Client: Which surface of the target, an ABM domain-containing protein from Roseobacteraceae, does my antibody Fv cover? Here are the sequences.

Target: MFIRRTTYRLKPDIDQPGFERDMRANIRPEAFEGFVSAAHVPNDDGSWTVVALWETKVEAMAALPRIRAEWDKVQHQLTAPPIVETAGVGVWEPG

Starting Fv: VH: EVQLVESGGGLVQPGGSLRLSCAASGLTSSKRSMRWVRQAPGKGLEWVSLISRNGYAFYADSVKGRFIISRHNSKNILYLQMNSLRAEDTAVYFCARREVPPGLDVWGQGTAVTVSA VL: DIQLTQSPSFLSASVGDRVTITCRASQGISPLLAWYQQKPGRAPKLLIYASSKLLSGVPSRFSGSGSGTVFTLTISSLQPEDFATYYCQQAFVAPFTFGQGTKLEIK

A model of the two together, with the target as the first chain:
Amino acid sequence: MFIRRTTYRLKPDIDQPGFERDMRANIRPEAFEGFVSAAHVPNDDGSWTVVALWETKVEAMAALPRIRAEWDKVQHQLTAPPIVETAGVGVWEPG
Amino acid sequence: EVQLVESGGGLVQPGGSLRLSCAASGLTSSKRSMRWVRQAPGKGLEWVSLISRNGYAFYADSVKGRFIISRHNSKNILYLQMNSLRAEDTAVYFCARREVPPGLDVWGQGTAVTVSA
Amino acid sequence: DIQLTQSPSFLSASVGDRVTITCRASQGISPLLAWYQQKPGRAPKLLIYASSKLLSGVPSRFSGSGSGTVFTLTISSLQPEDFATYYCQQAFVAPFTFGQGTKLEIK
């Protein structure tokens, strides 16, 4: 299992649930080999983090250029460029 | 470990319908995407359809609108409903899945479908 | 859709020969390319995944390489059981297309 985190902040007039729906539809992550799940998680400072879980790092990194291209298209809805962080997960079994 | 067995193949006339099944045994989870791959007599492998772990379906252009992939997670059965069948749909149909590597490491033995007048 | 073109489509070779099969993708898929072996009347068998990683139980005479859009499968010394048809498949994004196949026959 491999986790990628992308932290972003929406401009004040952007609807959070609508943004999430549109990003999921535009990326179509289910079409990529190795995708497991993703969630948008609010942070205390008003930013949000997408936590994306993949079967392997290789698959997550192979998809990154296409996913980054979709973030580039919505940059005008964000207060700053999104911050992408990568982390490996040895074993993660959600209960 | 995981074994896949296809069934439901047979002889059918053009325009007819047929439902293929793929039963999985030895599964520890139903969280994997499942695929149908076909091979016409004397021809190569053709990817037909996929259902993701979350239930999203994808199809080859050649079957889109005619074939419907689905599954019953509690019974570990994958289905392919084939409608409006054509002679070019004649093939052996395999079900396959990924267990470990990014590749199809588990395959069934296939079920034959013949579409002929 | 990502198209895969294998070359050659047909190869005649002798036991002990070294052979190389090439797969060209219409778009970048690196490294998510898989190789399969198929014998007549049998299901395909995965050999190589992620371009170069050998599946457990596959003989070490099989190897894979390549990146971007060009990938190769090499058999370093052919054995009688290696005469089969070989397929590449991109394992990156749906639709997960296959190459047209390479039939390897004994000379």

Consultant: It covers a glutamate-rich patch, running from target Glu30 through a loop to Val36, and from Glu55 along a helix to Arg66. Numbering is sequential along each chain, not an antibody scheme. All structures and binding changes here are computed from modelled interfaces rather than measured.

Client: Would heavy R35K with light L32R/A94W/F96I hurt the binder's grip?

Consultant: Yes, predicted binding is far weaker. Originally, heavy Arg35 forms a salt bridge with target Glu33, light Phe96 rests against that glutamate, light Leu32 lies along the helix, and light Ala94 meets target Ala31. The variant has no reliable modelled placement, so the cause is unclear.

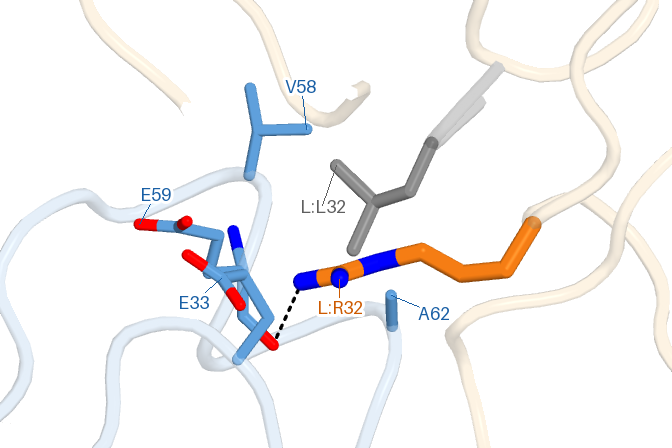
Light L32R near target Glu33, Val58, Glu59 and Ala62, with old side chains gray, new ones orange and target residues blue. Dashes in these pictures mark polar contacts in a single prediction; the text counts only contacts that most of the models share.

Client: Does heavy A57I with light F92L raise, lower or preserve binding?

Consultant: It raises predicted binding and becomes the current lead. Light Leu92 keeps phenylalanine's contacts with target Phe32, Ala62 and Ala63 and its backbone hydrogen bond to Glu33, but leaves Arg66. Heavy position 57 stays off the target, while heavy Ser52 and Asn54 lose hydrogen bonds to target Glu30. These contacts do not explain the gain.

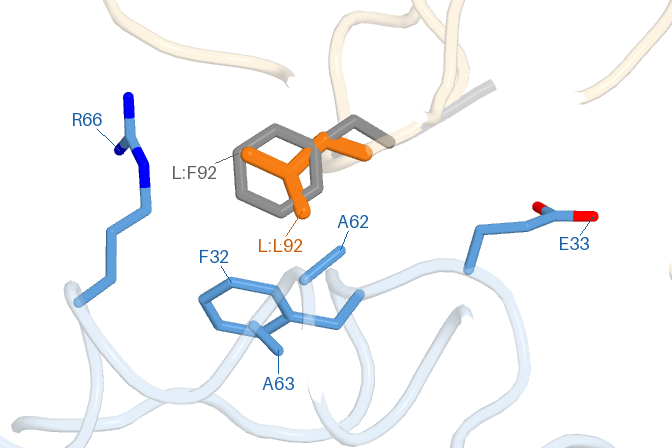
Light F92L among target Phe32, Glu33, Ala62, Ala63 and Arg66.

Client: What does heavy R53Y with light Q27R/A91Y/V93L do?

Consultant: It weakens predicted binding. Heavy Tyr53 still touches target Val36 but loses arginine's salt bridge to Glu55. Light Gln27's hydrogen bond to target Arg66 gives way to a nearby positive charge, probably repulsive. Light Tyr91 leans further onto target Glu33, and light Leu93 keeps valine's contacts, evidently without compensating.

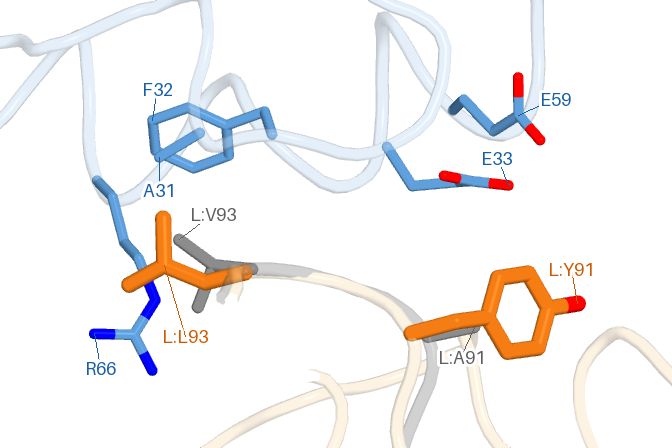
Light V93L/A91Y beside target Ala31, Phe32 and Glu33.

Client: Is heavy R98K/P102G worth pursuing?

Consultant: Yes, it is predicted to bind better and becomes the current lead. In CDR-H3, Lys98 keeps arginine's salt bridges to target Glu33 and Glu59 and adds Glu55. Gly102 brushes the target where proline had no stable contact, and heavy Pro101 reaches target Glu59. A more flexible loop may seat the charge better, though neither change is tested alone.

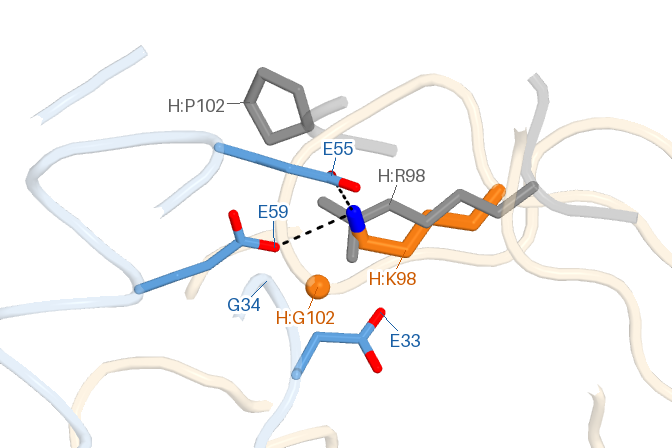
Heavy R98K/P102G facing target Glu33, Glu55 and Glu59.

Client: Would heavy Y56H/F58G hurt the grip?

Consultant: Yes, the model expects weaker binding. In CDR-H2, His56 retains tyrosine's contact with target Glu30 but loses Phe35, and Gly58 gives up phenylalanine's contacts with Glu30 and Ala31. Heavy Arg53 also loses its salt bridge. Shrinking both neighbours together may leave this edge poorly supported.

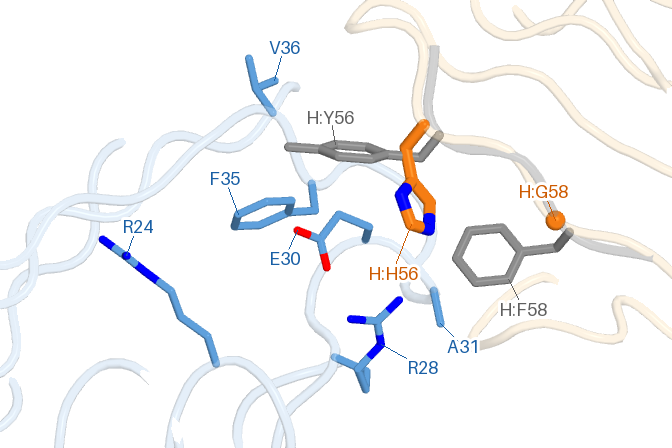
Heavy Y56H/F58G near target Glu30, Ala31 and Phe35.

Client: Does heavy R35Y with light Q27R raise, lower or preserve binding?

Consultant: It lowers predicted binding. Heavy Tyr35 replaces the salt bridge to target Glu33 with a hydrogen bond, leaving that acid without one of its positive partners. Light Arg27 loses glutamine's hydrogen bond to target Arg66. Either loss could matter.

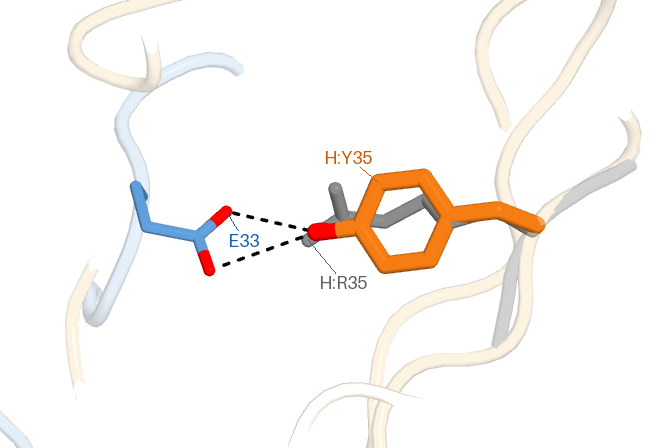
Heavy R35Y beside target Glu33.

Client: What does heavy R35N/R53M do?

Consultant: It weakens binding in the model. Short, neutral Asn35 no longer holds target Glu33. Met53 lies against target Val36 and Glu55 but cannot form arginine's salt bridge. Both changes remove positive charge facing an acidic surface, a plausible cost.

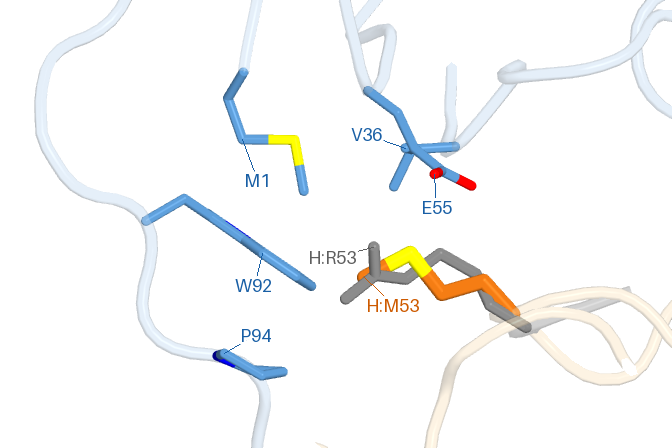
Heavy R53M near target Met1, Val36 and Glu55.

Client: Is heavy R53K with light V93I worth pursuing?

Consultant: Not for binding, which is predicted to stay about the same, so the current lead stands. Heavy Lys53 only grazes target Glu55, suggesting arginine's salt bridge there is dispensable. Light Ile93 adds target Arg66 to valine's Ala31 and Phe32 contacts, and heavy Tyr56 gains a hydrogen bond to the target's backbone, perhaps offsetting the loss.

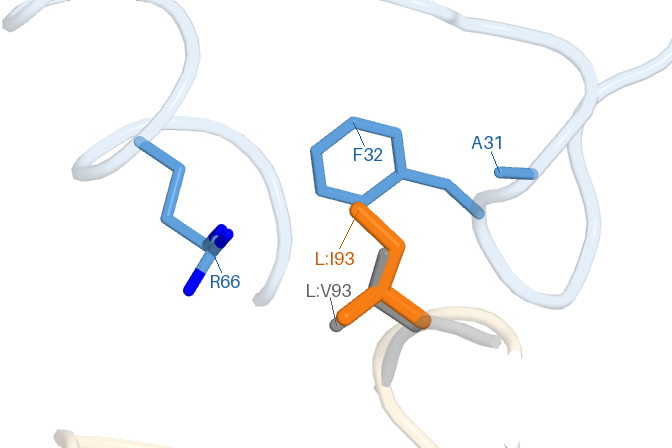
Light V93I against target Ala31, Phe32 and Arg66.

Client: Would heavy K98E with light L92F hurt the grip?

Consultant: Yes, predicted binding falls sharply, and the model finds no dependable arrangement. Light Phe92 was accommodated in the starting design, so suspicion falls on heavy Glu98. It puts a negative charge where lysine paired with target Glu33, Glu55 and Glu59.

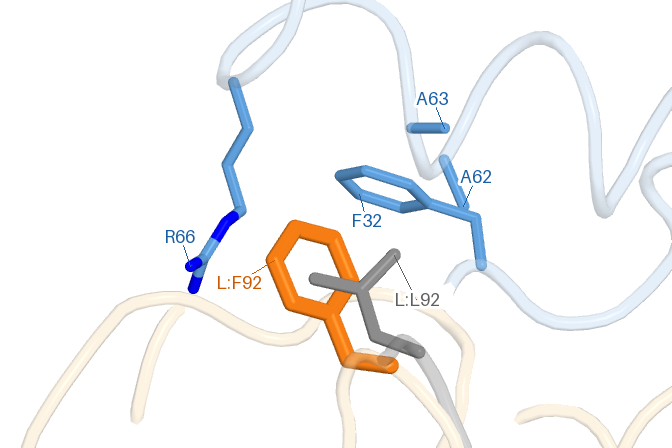
Light L92F, laid onto the earlier design's pose, near target Phe32, Ala62, Ala63 and Arg66.

Client: Does heavy S29V/R53I/Y56H with light V93I raise, lower or preserve binding?

Consultant: It raises predicted binding, and the whole set carries forward as the current lead. Heavy Ile53 trades the Glu55 salt bridge for nonpolar contact with target Val36 and Glu55. Heavy His56 keeps only target Glu30, light Ile93 keeps Ala31 and Phe32, and heavy Val29 makes no lasting contact.

Elsewhere, heavy Asn54 settles against target Val36 and heavy Gly102's backbone hydrogen bonds to Glu59, while heavy Lys98 loses its Glu33 salt bridge. A snugger fit around Val36 may help, but no single change can take the credit.

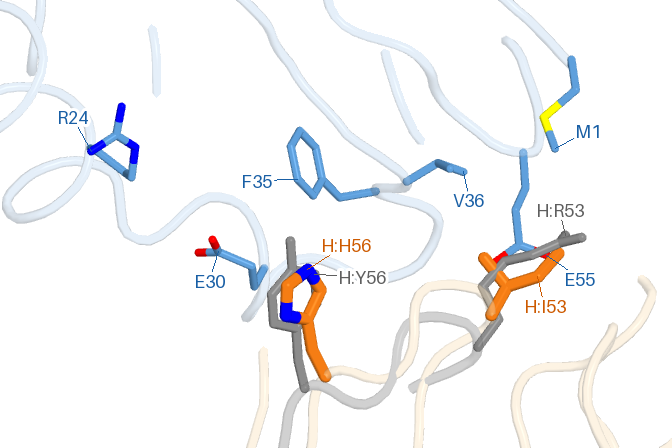
Heavy Y56H/R53I near target Glu30, Phe35, Val36 and Glu55.

Client: What does heavy N54T/K98R do?

Consultant: It weakens predicted binding. Arg98 regains the salt bridge to target Glu33, but Thr54 loses asparagine's hydrogen bond to the Val36 backbone, and heavy Gly102 loses its bond to target Glu59. Those backbone interactions may be worth more than the added charge pairing.

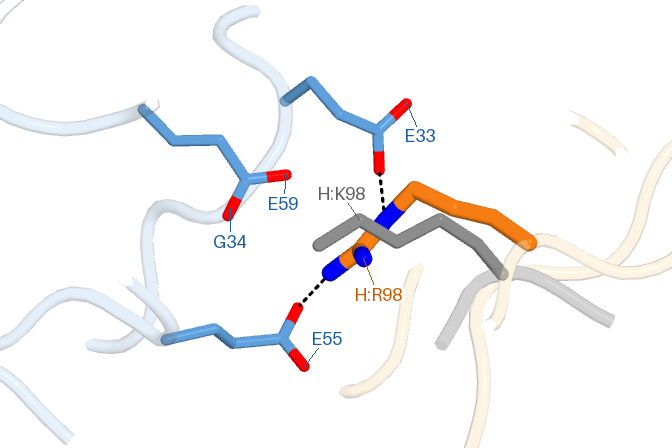
Heavy K98R among target Glu33, Glu55 and Glu59.

Client: Is heavy F58I with light L32K/L92I/F96V worth pursuing?

Consultant: No, it is expected to bind far worse, although light Lys32 gains a salt bridge to target Glu59. Heavy Ile58 loses target Glu30, light Ile92 loses Phe32, and light Val96 no longer reaches Glu33. Heavy Gly102's hydrogen bond also goes. The combined loss of close fit probably outweighs the new charge.

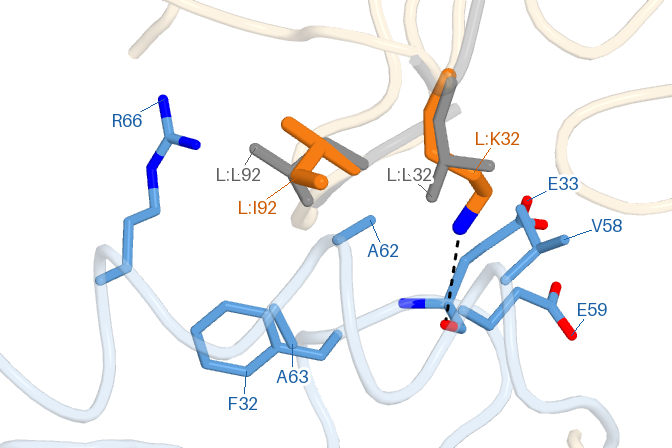
Light L92I/L32K near target Phe32, Glu33, Glu59 and Ala62.

Client: Would heavy F58G with light K53N hurt the grip?

Consultant: No, predicted binding holds roughly steady, and the current lead stays. Heavy Gly58 again abandons target Glu30 and Ala31, while light position 53 stays off the target. The ring seems dispensable here, so the earlier Y56H/F58G setback may depend on the surrounding residues.

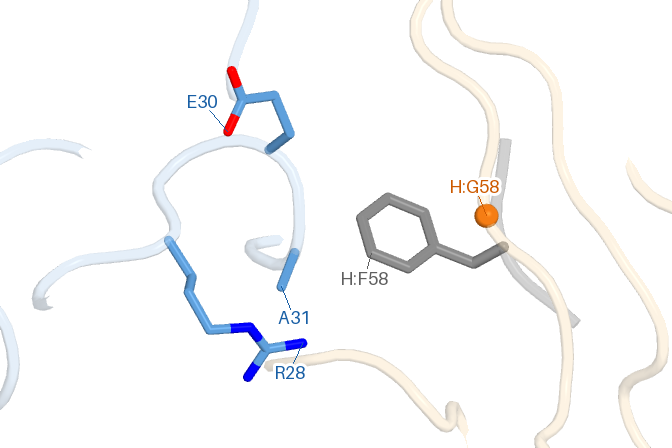
Heavy F58G near target Arg28, Glu30 and Ala31.

Client: Does heavy R35H with light A91P raise, lower or preserve binding?

Consultant: It lowers predicted binding greatly. Heavy His35, shorter than arginine and mostly neutral, loses the salt bridge to target Glu33. Light Pro91 only skims that glutamate, as alanine does, but could strain CDR-L3. Every replacement of heavy Arg35 tried fares worse, though always alongside other changes.

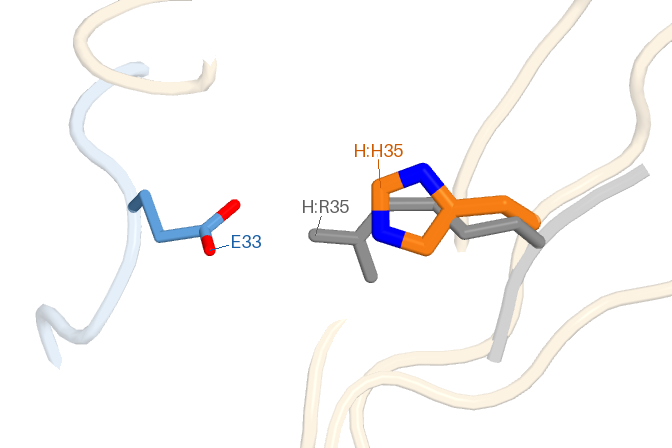
Heavy R35H beside target Glu33.

Client: What does heavy S52N with light P31I do?

Consultant: Nothing notable; modelled binding holds steady, and neither change is kept. Heavy Asn52 brushes target Phe35, where serine had no stable contact. Light Ile31 swaps proline's contact with target Ala62 for a faint one with Val58, while light Ser30 takes over at Ala62. Both positions appear peripheral.

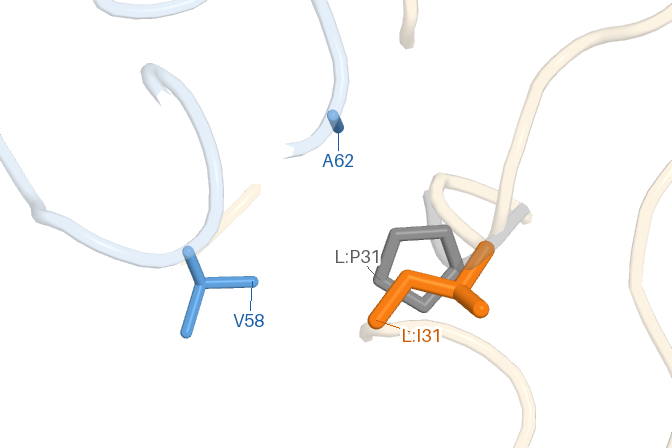
Light P31I near target Val58 and Ala62.

Client: Which design comes out best overall?

Consultant: The one carrying heavy S29V/R53I/Y56H/A57I/R98K/P102G and light F92L/V93I. Its predicted binding is far better than the starting design's, with a confidently modelled interface.

Final Fv: VH: EVQLVESGGGLVQPGGSLRLSCAASGLTVSKRSMRWVRQAPGKGLEWVSLISINGHIFYADSVKGRFIISRHNSKNILYLQMNSLRAEDTAVYFCARKEVPGGLDVWGQGTAVTVSA VL: DIQLTQSPSFLSASVGDRVTITCRASQGISPLLAWYQQKPGRAPKLLIYASSKLLSGVPSRFSGSGSGTVFTLTISSLQPEDFATYYCQQALIAPFTFGQGTKLEIK

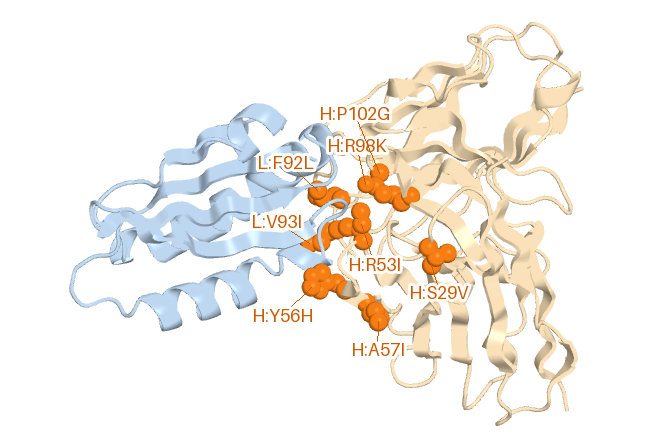
The whole final complex, with the target pale blue, the binder pale orange and side chains that differ from the start as orange spheres.

Client: So what does this target want from a binder?

Consultant: The predictions favor well-placed positive charge at the centre: heavy Arg35 for target Glu33, and heavy Lys98 for Glu55 and Glu59, with heavy Gly102 offering a backbone hydrogen bond. Around that, they favor close nonpolar fit: heavy Ile53 at target Val36, light Leu92 and Ile93 at Phe32, light Leu32 on the helix, and light Phe96 against Glu33. Polar partners suit the edges, with heavy Asn54 bonding to the target's Val36 backbone and light Gln27 to Arg66, while light positions 92 and 94 pair backbone to backbone with the target.

Since changes always come in groups, individual roles remain inferences. The predictions argue against replacing heavy Arg35, placing an acid at heavy 98, bringing positive charge toward target Arg66, or adding salt bridges at the expense of fit and backbone hydrogen bonds.